Engineer: The target is a DUF732 domain-containing protein from Mycobacteriaceae: MMVKKTWTAVLIASAAALTFATPAHADPDSDFARELHTYGIYGQKDFNAWIGKIACKRLDRGVDVTAQDSAKFVSDQLLRGSSTEQAYQFLGAAMNYYCPDKRVLLTQ

The starting binder is an antibody Fv, numbered sequentially along each chain: VH: QVQLVQSGAEVKKPGASVKVSCKASGYTFTSYYIHWVRQAPGQGLEWMGYINPDSGSTKYNEKFKGKATMTSDTSASTAYMELSSLRSDDTAVYYCARSLYFLNQLDYWGQGTTVTVSS VL: DIVMTQSPSTLSASVGDRVTITCKASYSVYSLLAWYQQKPGKAPKLLISDANTLQSGVPSRFSGSGSGTEFTLTISSLQPDDFATYFCQQHHNGLMTFGQGTKLEIK

A model of the two together, with the target as the first chain:
Amino acid sequence: MMVKKTWTAVLIASAAALTFATPAHADPDSDFARELHTYGIYGQKDFNAWIGKIACKRLDRGVDVTAQDSAKFVSDQLLRGSSTEQAYQFLGAAMNYYCPDKRVLLTQ
Amino acid sequence: QVQLVQSGAEVKKPGASVKVSCKASGYTFTSYYIHWVRQAPGQGLEWMGYINPDSGSTKYNEKFKGKATMTSDTSASTAYMELSSLRSDDTAVYYCARSLYFLNQLDYWGQGTTVTVSS
Amino acid sequence: DIVMTQSPSTLSASVGDRVTITCKASYSVYSLLAWYQQKPGKAPKLLISDANTLQSGVPSRFSGSGSGTEFTLTISSLQPDDFATYFCQQHHNGLMTFGQGTKLEIK
């Protein structure tokens, strides 16, 4: 039940009322998008989060069996010219936030 | 079997530069990031950034942008970090360490290179 | 920036003791935390990844636990080889921050 653990970031939402960004920014989809930006992976937050969750579901259902299979699925969703490195960065980040029990696949 | 062997200690004056090397062996050099971590005397560990030896792409801790330049030579299986415009507070031990892509867990470390900056 | 705070700063213990070191994050880091051991004059050595995954070759007396903002490193039966400084390290959002260290001294 990996999803329930990610909500500890909700503790941060107690910020000042007059600020403009306080309530929206302590969730796994935002954390995922922020991490992807550090890899040069841009795009719509909700779409990338949806792809990351699908990648986790595919691993859970056995549609993808190896990290290589999953990285290929991810690669097909990235912009043309994206690197193999970026596909694995996306996959690793998705595992961090959505299916941490699958991270063992990245060590091959 | 995996080894990272760094260049020897350096003594420099303020304003100079220094280039530290980190030679890798026992694994496929281009399959791992090389990170640089500094430790000032009596202090903790501070991450400086990494290089992907396969592509040459880098990521820097904001604090060290403009101070550090990370490069690599894949034919020599060697990573480099150059520190410019040295100041006395750049005195530290500088480590190289490796990680798998984006895992950011440093499984093997070099022995460290002491850089001393004094007048 | 995520601040990692370790406690205690210094810990004295005897061979055979059970030792616990705590690492607290100022912000949730999920399970994205590693533990390192550093002996005087030596480079750090990775002990535990992903909060609780023991690295190959690390004795089973070492274990890690926790998630979110609070993590522990436990040595179940302290050996002479274990006195060192221990660091936690987070890598949430692709950046690394280390705790300030805990020095473990043998009585």

Where do they meet?

Analyst: Every structure and outcome here is computed rather than measured. The site is mostly helical. Heavy-chain Tyr33 and Asn52 hydrogen-bond to target Glu85, and heavy-chain Lys59 to target Thr38, while CDR-H3 lies against target Tyr88, Leu106 and their neighbors. The light chain covers target Asp31, Asn96 and Tyr97 and forms a salt bridge with target Arg103. This design is our baseline until a candidate beats it.

Engineer: What does light-chain p.Asn93Lys do in CDR-L3?

Analyst: Computed binding goes down. The asparagine grazes target Arg34, Glu35, Thr38 and Tyr97. With lysine there is no reliable pose, so contacts cannot explain the loss.

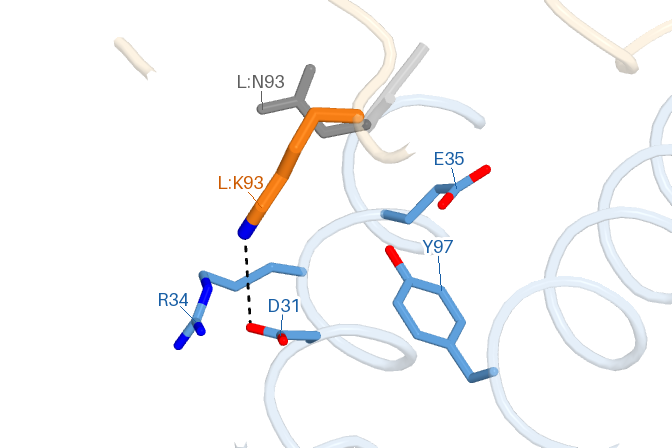
Light-chain p.Asn93Lys, old side chain gray and new orange, with target Asp31, Arg34, Glu35 and Tyr97 in blue. Throughout, dashed lines are the polar contacts of just the one model drawn; the description keeps to bonds found in a majority of the models.

Engineer: And light-chain p.Tyr27Gln with p.Leu32Gly, both in CDR-L1?

Analyst: Computed binding is about the same, so the baseline stays. Neither residue at position 27 holds a steady target contact. Position 32 trades packing against target Asn96 for a backbone hydrogen bond to it, suggesting that leucine's bulk is dispensable.

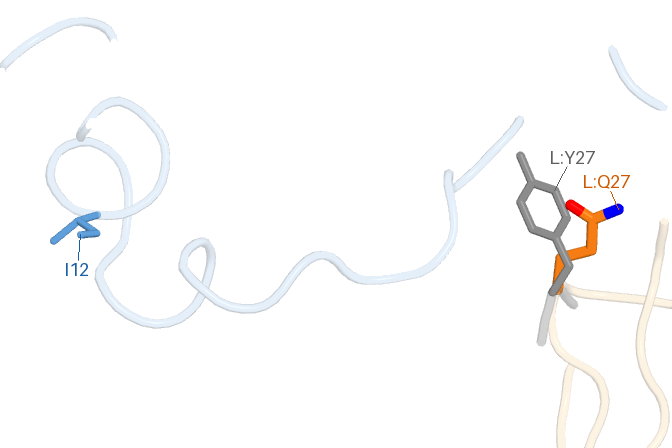
Light-chain p.Tyr27Gln with target Ile12.

Engineer: What about light-chain p.Leu32Trp with p.Gly94Gln?

Analyst: The calculation strongly disfavors this candidate. In the baseline, Leu32 rests on target Asn96, and Gly94 in CDR-L3 skims target Glu35, Thr38 and Tyr39. Neither replacement can be placed confidently. Crowding is plausible, but I cannot blame either change alone.

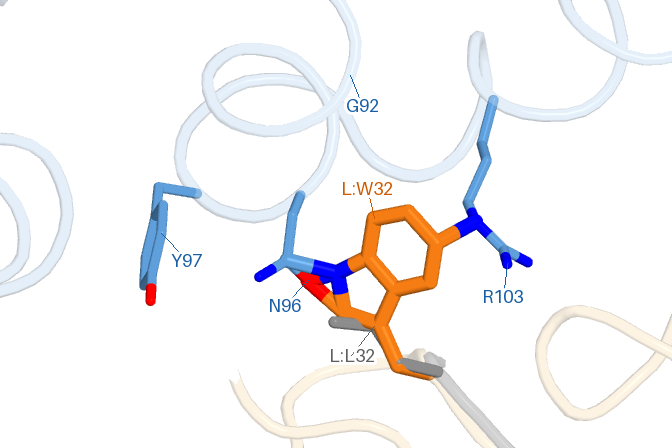
Light-chain p.Leu32Trp with target Gly92, Asn96, Tyr97 and Arg103.

Engineer: How does light-chain p.Asn93Lys fare alongside p.Gly94Leu?

Analyst: The pair is predicted to destabilize the complex. Both original residues lightly touch the target helix around Glu35 and Thr38, and the new pose is uncertain. Lysine is already disfavored alone, so leucine's share is unclear.

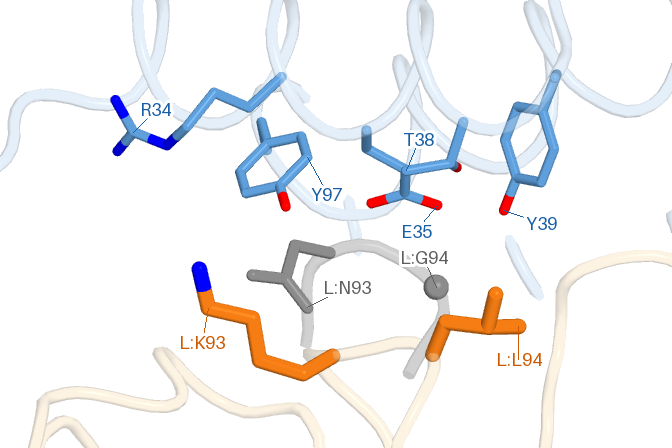
Light-chain p.Asn93Lys and p.Gly94Leu with target Arg34, Glu35, Thr38, Tyr39 and Tyr97.

Engineer: What happens with light-chain p.Leu32Asn?

Analyst: The calculation has no real preference, and the baseline stands. Asparagine packs against target Asn96 as leucine does. The pose shifts, adding packing between light-chain Asp50 and target Arg103 but losing the hydrogen bond from heavy-chain Lys59 to target Thr38.

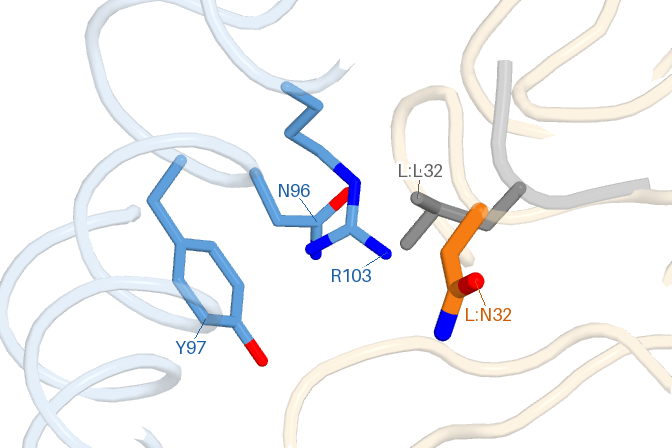
Light-chain p.Leu32Asn with target Asn96, Tyr97 and Arg103.

Engineer: And heavy-chain p.Ser57Phe in CDR-H2 with p.Asn104Ile in CDR-H3?

Analyst: Computed binding hardly moves, so neither is kept. Position 57 swaps a glancing contact with target Glu85 for one with Thr38, and position 104 loses its faint touch on target Tyr39. Heavy-chain Lys59 again loses its bond. Neither hydrophobic side chain seems to find much surface to cover.

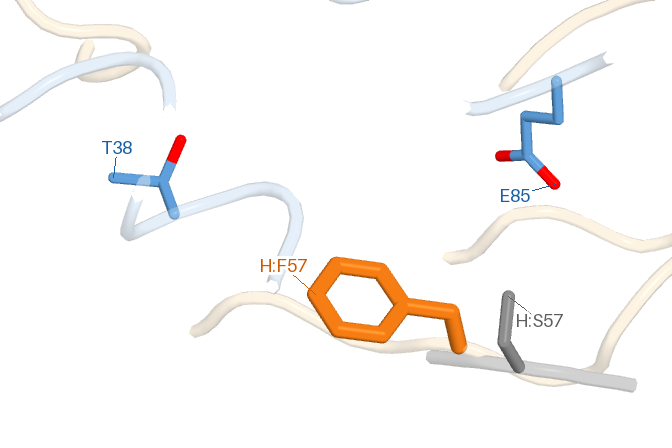
Heavy-chain p.Ser57Phe with target Thr38 and Glu85.

Engineer: What does light-chain p.Gly94Glu do?

Analyst: Computed binding falls sharply. Glycine sits close to target Glu35, Thr38 and Tyr39, whereas glutamate yields no dependable pose. A lack of room or repulsion from target Glu35 could be responsible, though both are inferences.

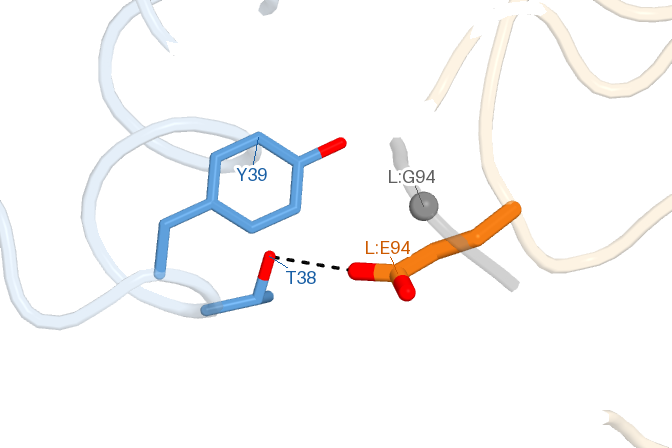
Light-chain p.Gly94Glu with target Thr38 and Tyr39.

Engineer: How about heavy-chain p.Tyr33His in CDR-H1 with p.Phe102Gly in CDR-H3?

Analyst: The pair is predicted to stabilize the complex and becomes the baseline. His33 keeps the hydrogen bond to target Glu85 and adds packing there. Gly102 gives up the ring's packing on target Tyr88, Gln89, Gly92 and Leu106, but its neighbors engage. Heavy-chain Leu103 gains a backbone hydrogen bond to target Arg103, and heavy-chain Asn104 bonds to target Tyr39. Glycine may let the loop settle differently, although this candidate cannot separate the two changes.

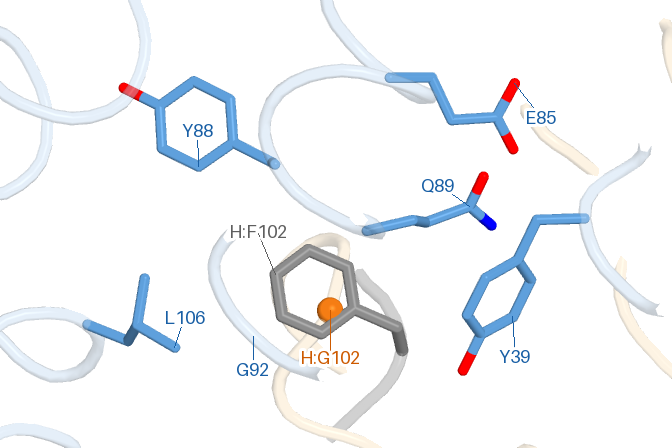
Heavy-chain p.Phe102Gly with target Tyr39, Glu85, Tyr88, Gln89, Gly92 and Leu106.

Engineer: And heavy-chain p.Gly102Phe, keeping His33?

Analyst: That is disfavored by the calculation. The restored ring lies against target Tyr88 and Leu106, but heavy-chain Leu103 loses its backbone bond to target Arg103. Heavy-chain His33 and Leu100 also lose packing on target Glu85 and Leu106, respectively. This isolates a benefit from glycine, which stays: the fit of the whole loop seems to outweigh one ring's contacts.

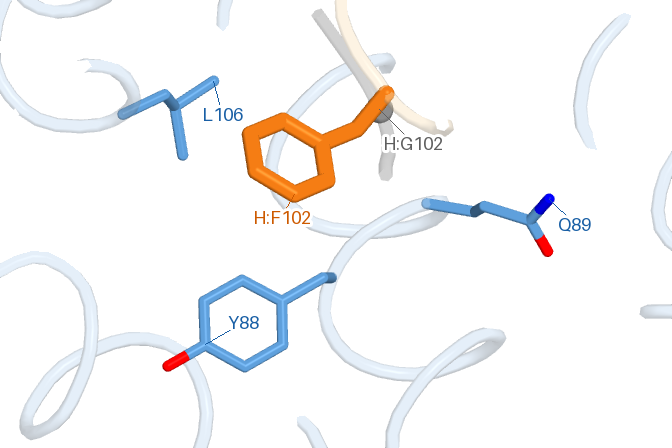
Heavy-chain p.Gly102Phe with target Tyr88, Gln89 and Leu106.

Engineer: What comes of heavy-chain p.Ser57Ala with p.Asn104Arg?

Analyst: Computed binding drops. Ala57 loses serine's slight contact with target Glu85, and Arg104 only brushes target Tyr39, where asparagine makes a hydrogen bond. Heavy-chain Leu103 also loses its bond to target Arg103 and its packing on target Thr107. The long, charged arginine may unsettle the loop, but its effect is not isolated.

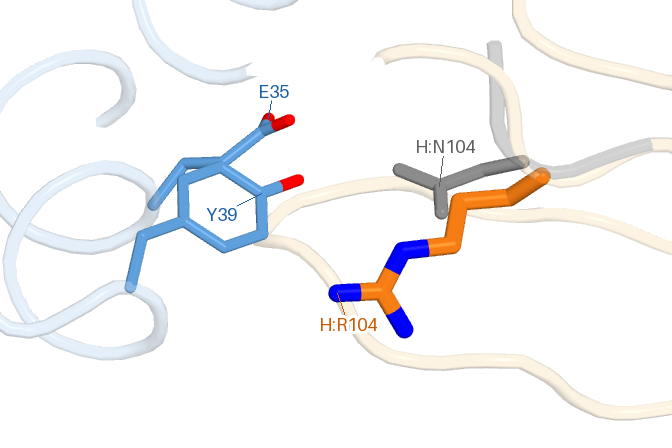
Heavy-chain p.Asn104Arg with target Glu35 and Tyr39.

Engineer: What does light-chain p.Leu32Asn do on the current baseline?

Analyst: It is strongly favored by the calculation and is carried forward. Leucine's packing on target Asn96 and Tyr97 gives way to a backbone hydrogen bond to Asn96. Light-chain His91 now bonds to target Tyr39 as heavy-chain Asn104 lets go, light-chain Asn93 bonds to the backbone of target Glu35, and heavy-chain Leu100 meets target Tyr88. The same change is neutral in the starting design, so its value appears to depend on the two heavy-chain changes.

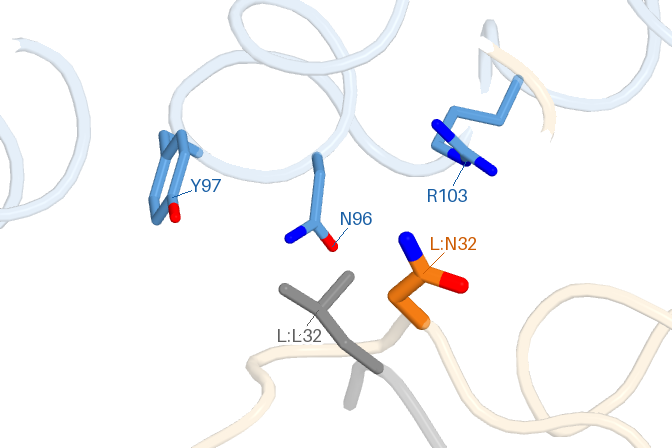
Light-chain p.Leu32Asn with target Asn96, Tyr97 and Arg103.

Engineer: And light-chain p.Asn93Phe?

Analyst: Computed binding goes up, making this the baseline. Asparagine's bond to the target Glu35 backbone and its packing on Thr38 are replaced by a ring lying across target Asp31, Arg34 and Glu35. Charged residues have carbon stretches too, which probably offer the ring a surface. Light-chain His92 gains a hydrogen bond and packing with target Tyr97, while light-chain His91 switches from bonding to packing on target Tyr39.

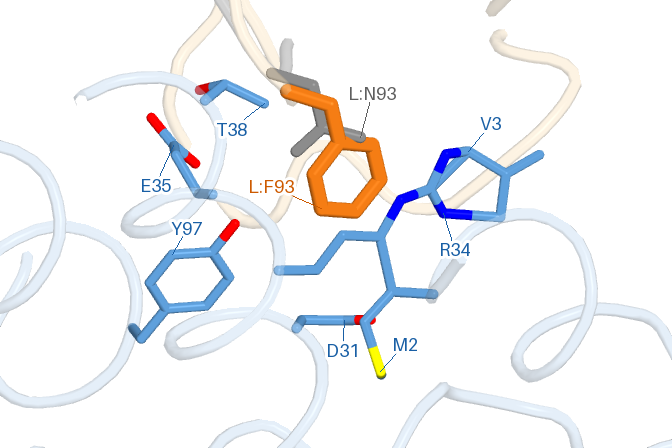
Light-chain p.Asn93Phe with target Met2, Val3, Asp31, Arg34, Glu35, Thr38 and Tyr97.

Engineer: How does light-chain p.Phe93Val compare?

Analyst: It is predicted to destabilize the complex greatly, so phenylalanine stays. Valine still meets target Arg34 and Glu35 but no longer packs against Asp31, and neither does light-chain Tyr27. CDR-H3 loses packing on target Tyr88 and Thr107, and new hydrogen bonds elsewhere do not compensate. Hydrophobicity alone seems insufficient without the ring's reach.

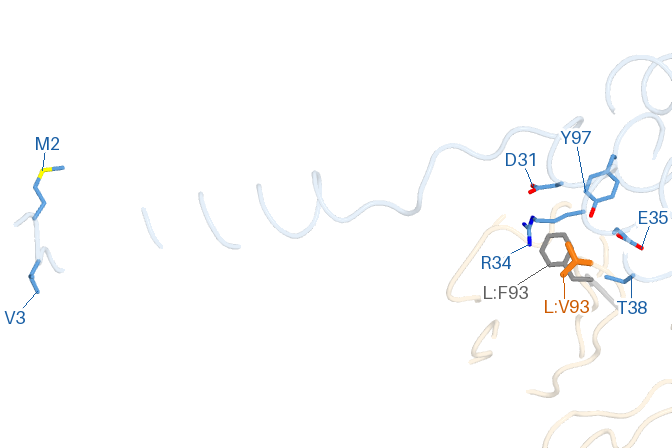
Light-chain p.Phe93Val with target Met2, Val3, Asp31, Arg34, Glu35, Thr38 and Tyr97.

Engineer: What about light-chain p.Asp50Phe in CDR-L2?

Analyst: Computed binding goes down steeply. Phenylalanine lies against target Arg103 and Thr107 but cannot form aspartate's salt bridge to that arginine. Heavy-chain Gly102 also loses a backbone bond to it, and heavy-chain Leu100 and Tyr101 lose packing on target Tyr88. Light-chain Ser31 gains a hydrogen bond to the arginine, apparently a poor substitute for an opposite charge.

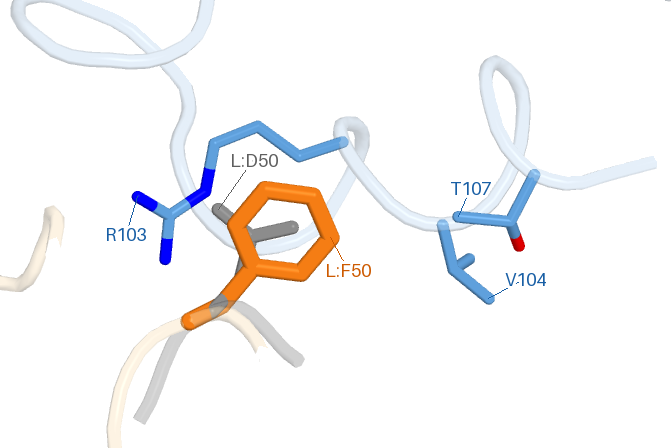
Light-chain p.Asp50Phe with target Arg103, Val104 and Thr107.

Engineer: And heavy-chain p.Leu100Ile with p.Gly102Arg?

Analyst: The calculation heavily disfavors the pair. In the baseline, Leu100 rests on target Tyr88 and Leu106, and Gly102 makes a backbone bond to target Arg103. The candidate has no trustworthy pose. Arginine might crowd the loop or repel target Arg103, but isoleucine's different branching could also contribute.

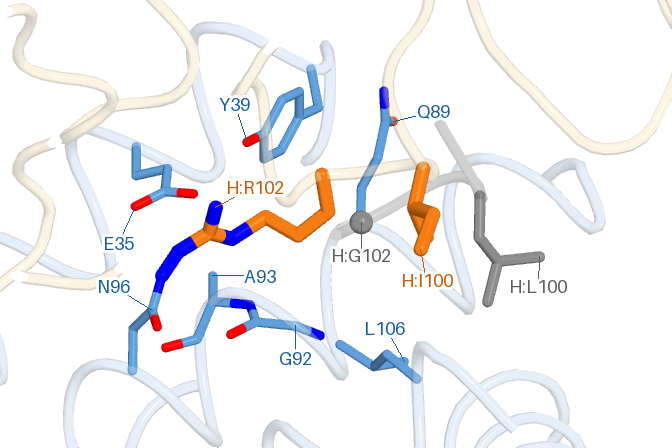
Heavy-chain p.Gly102Arg and p.Leu100Ile with target Glu35, Tyr39, Gln89, Gly92, Ala93, Asn96 and Leu106.

Engineer: Which design comes out best overall?

Analyst: The one carrying heavy-chain p.Tyr33His and p.Phe102Gly with light-chain p.Leu32Asn and p.Asn93Phe. Its computed binding is far above the starting design's, and its interface is predicted with confidence.

Its sequence is: VH: QVQLVQSGAEVKKPGASVKVSCKASGYTFTSYHIHWVRQAPGQGLEWMGYINPDSGSTKYNEKFKGKATMTSDTSASTAYMELSSLRSDDTAVYYCARSLYGLNQLDYWGQGTTVTVSS VL: DIVMTQSPSTLSASVGDRVTITCKASYSVYSNLAWYQQKPGKAPKLLISDANTLQSGVPSRFSGSGSGTEFTLTISSLQPDDFATYFCQQHHFGLMTFGQGTKLEIK

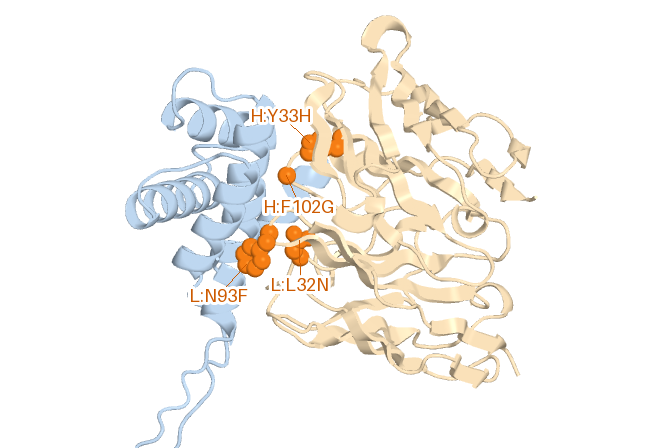
The whole final complex, target pale blue and binder pale orange, with side chains that differ from the start as orange spheres.

Engineer: So what does this target want from a binder?

Analyst: The predictions favor surrounding target Arg103 with a negative charge at light-chain 50 and backbone hydrogen bonds from heavy-chain 102 and 103, with glycine at 102. Heavy-chain Leu100, Tyr101 and Leu103 supply hydrophobic packing across target Tyr88, Leu106 and Thr107, while polar heavy-chain His33 and Asn52 hold target Glu85.

On the light chain, they favor an aromatic ring at 93 against target Asp31, Arg34 and Glu35 and, given that heavy chain, a small polar asparagine at 32 beside target Asn96. Light-chain Tyr27 and Tyr30 bond to target Asp31, and light-chain His91 and His92 meet target Tyr39 and Tyr97.

They disfavor replacing the acid at light-chain 50 with phenylalanine, lysine or valine at light-chain 93, and bulk at heavy-chain 102. They also favor keeping light-chain Gly94, since every candidate that enlarges it lowers computed binding, though only glutamate is assessed alone.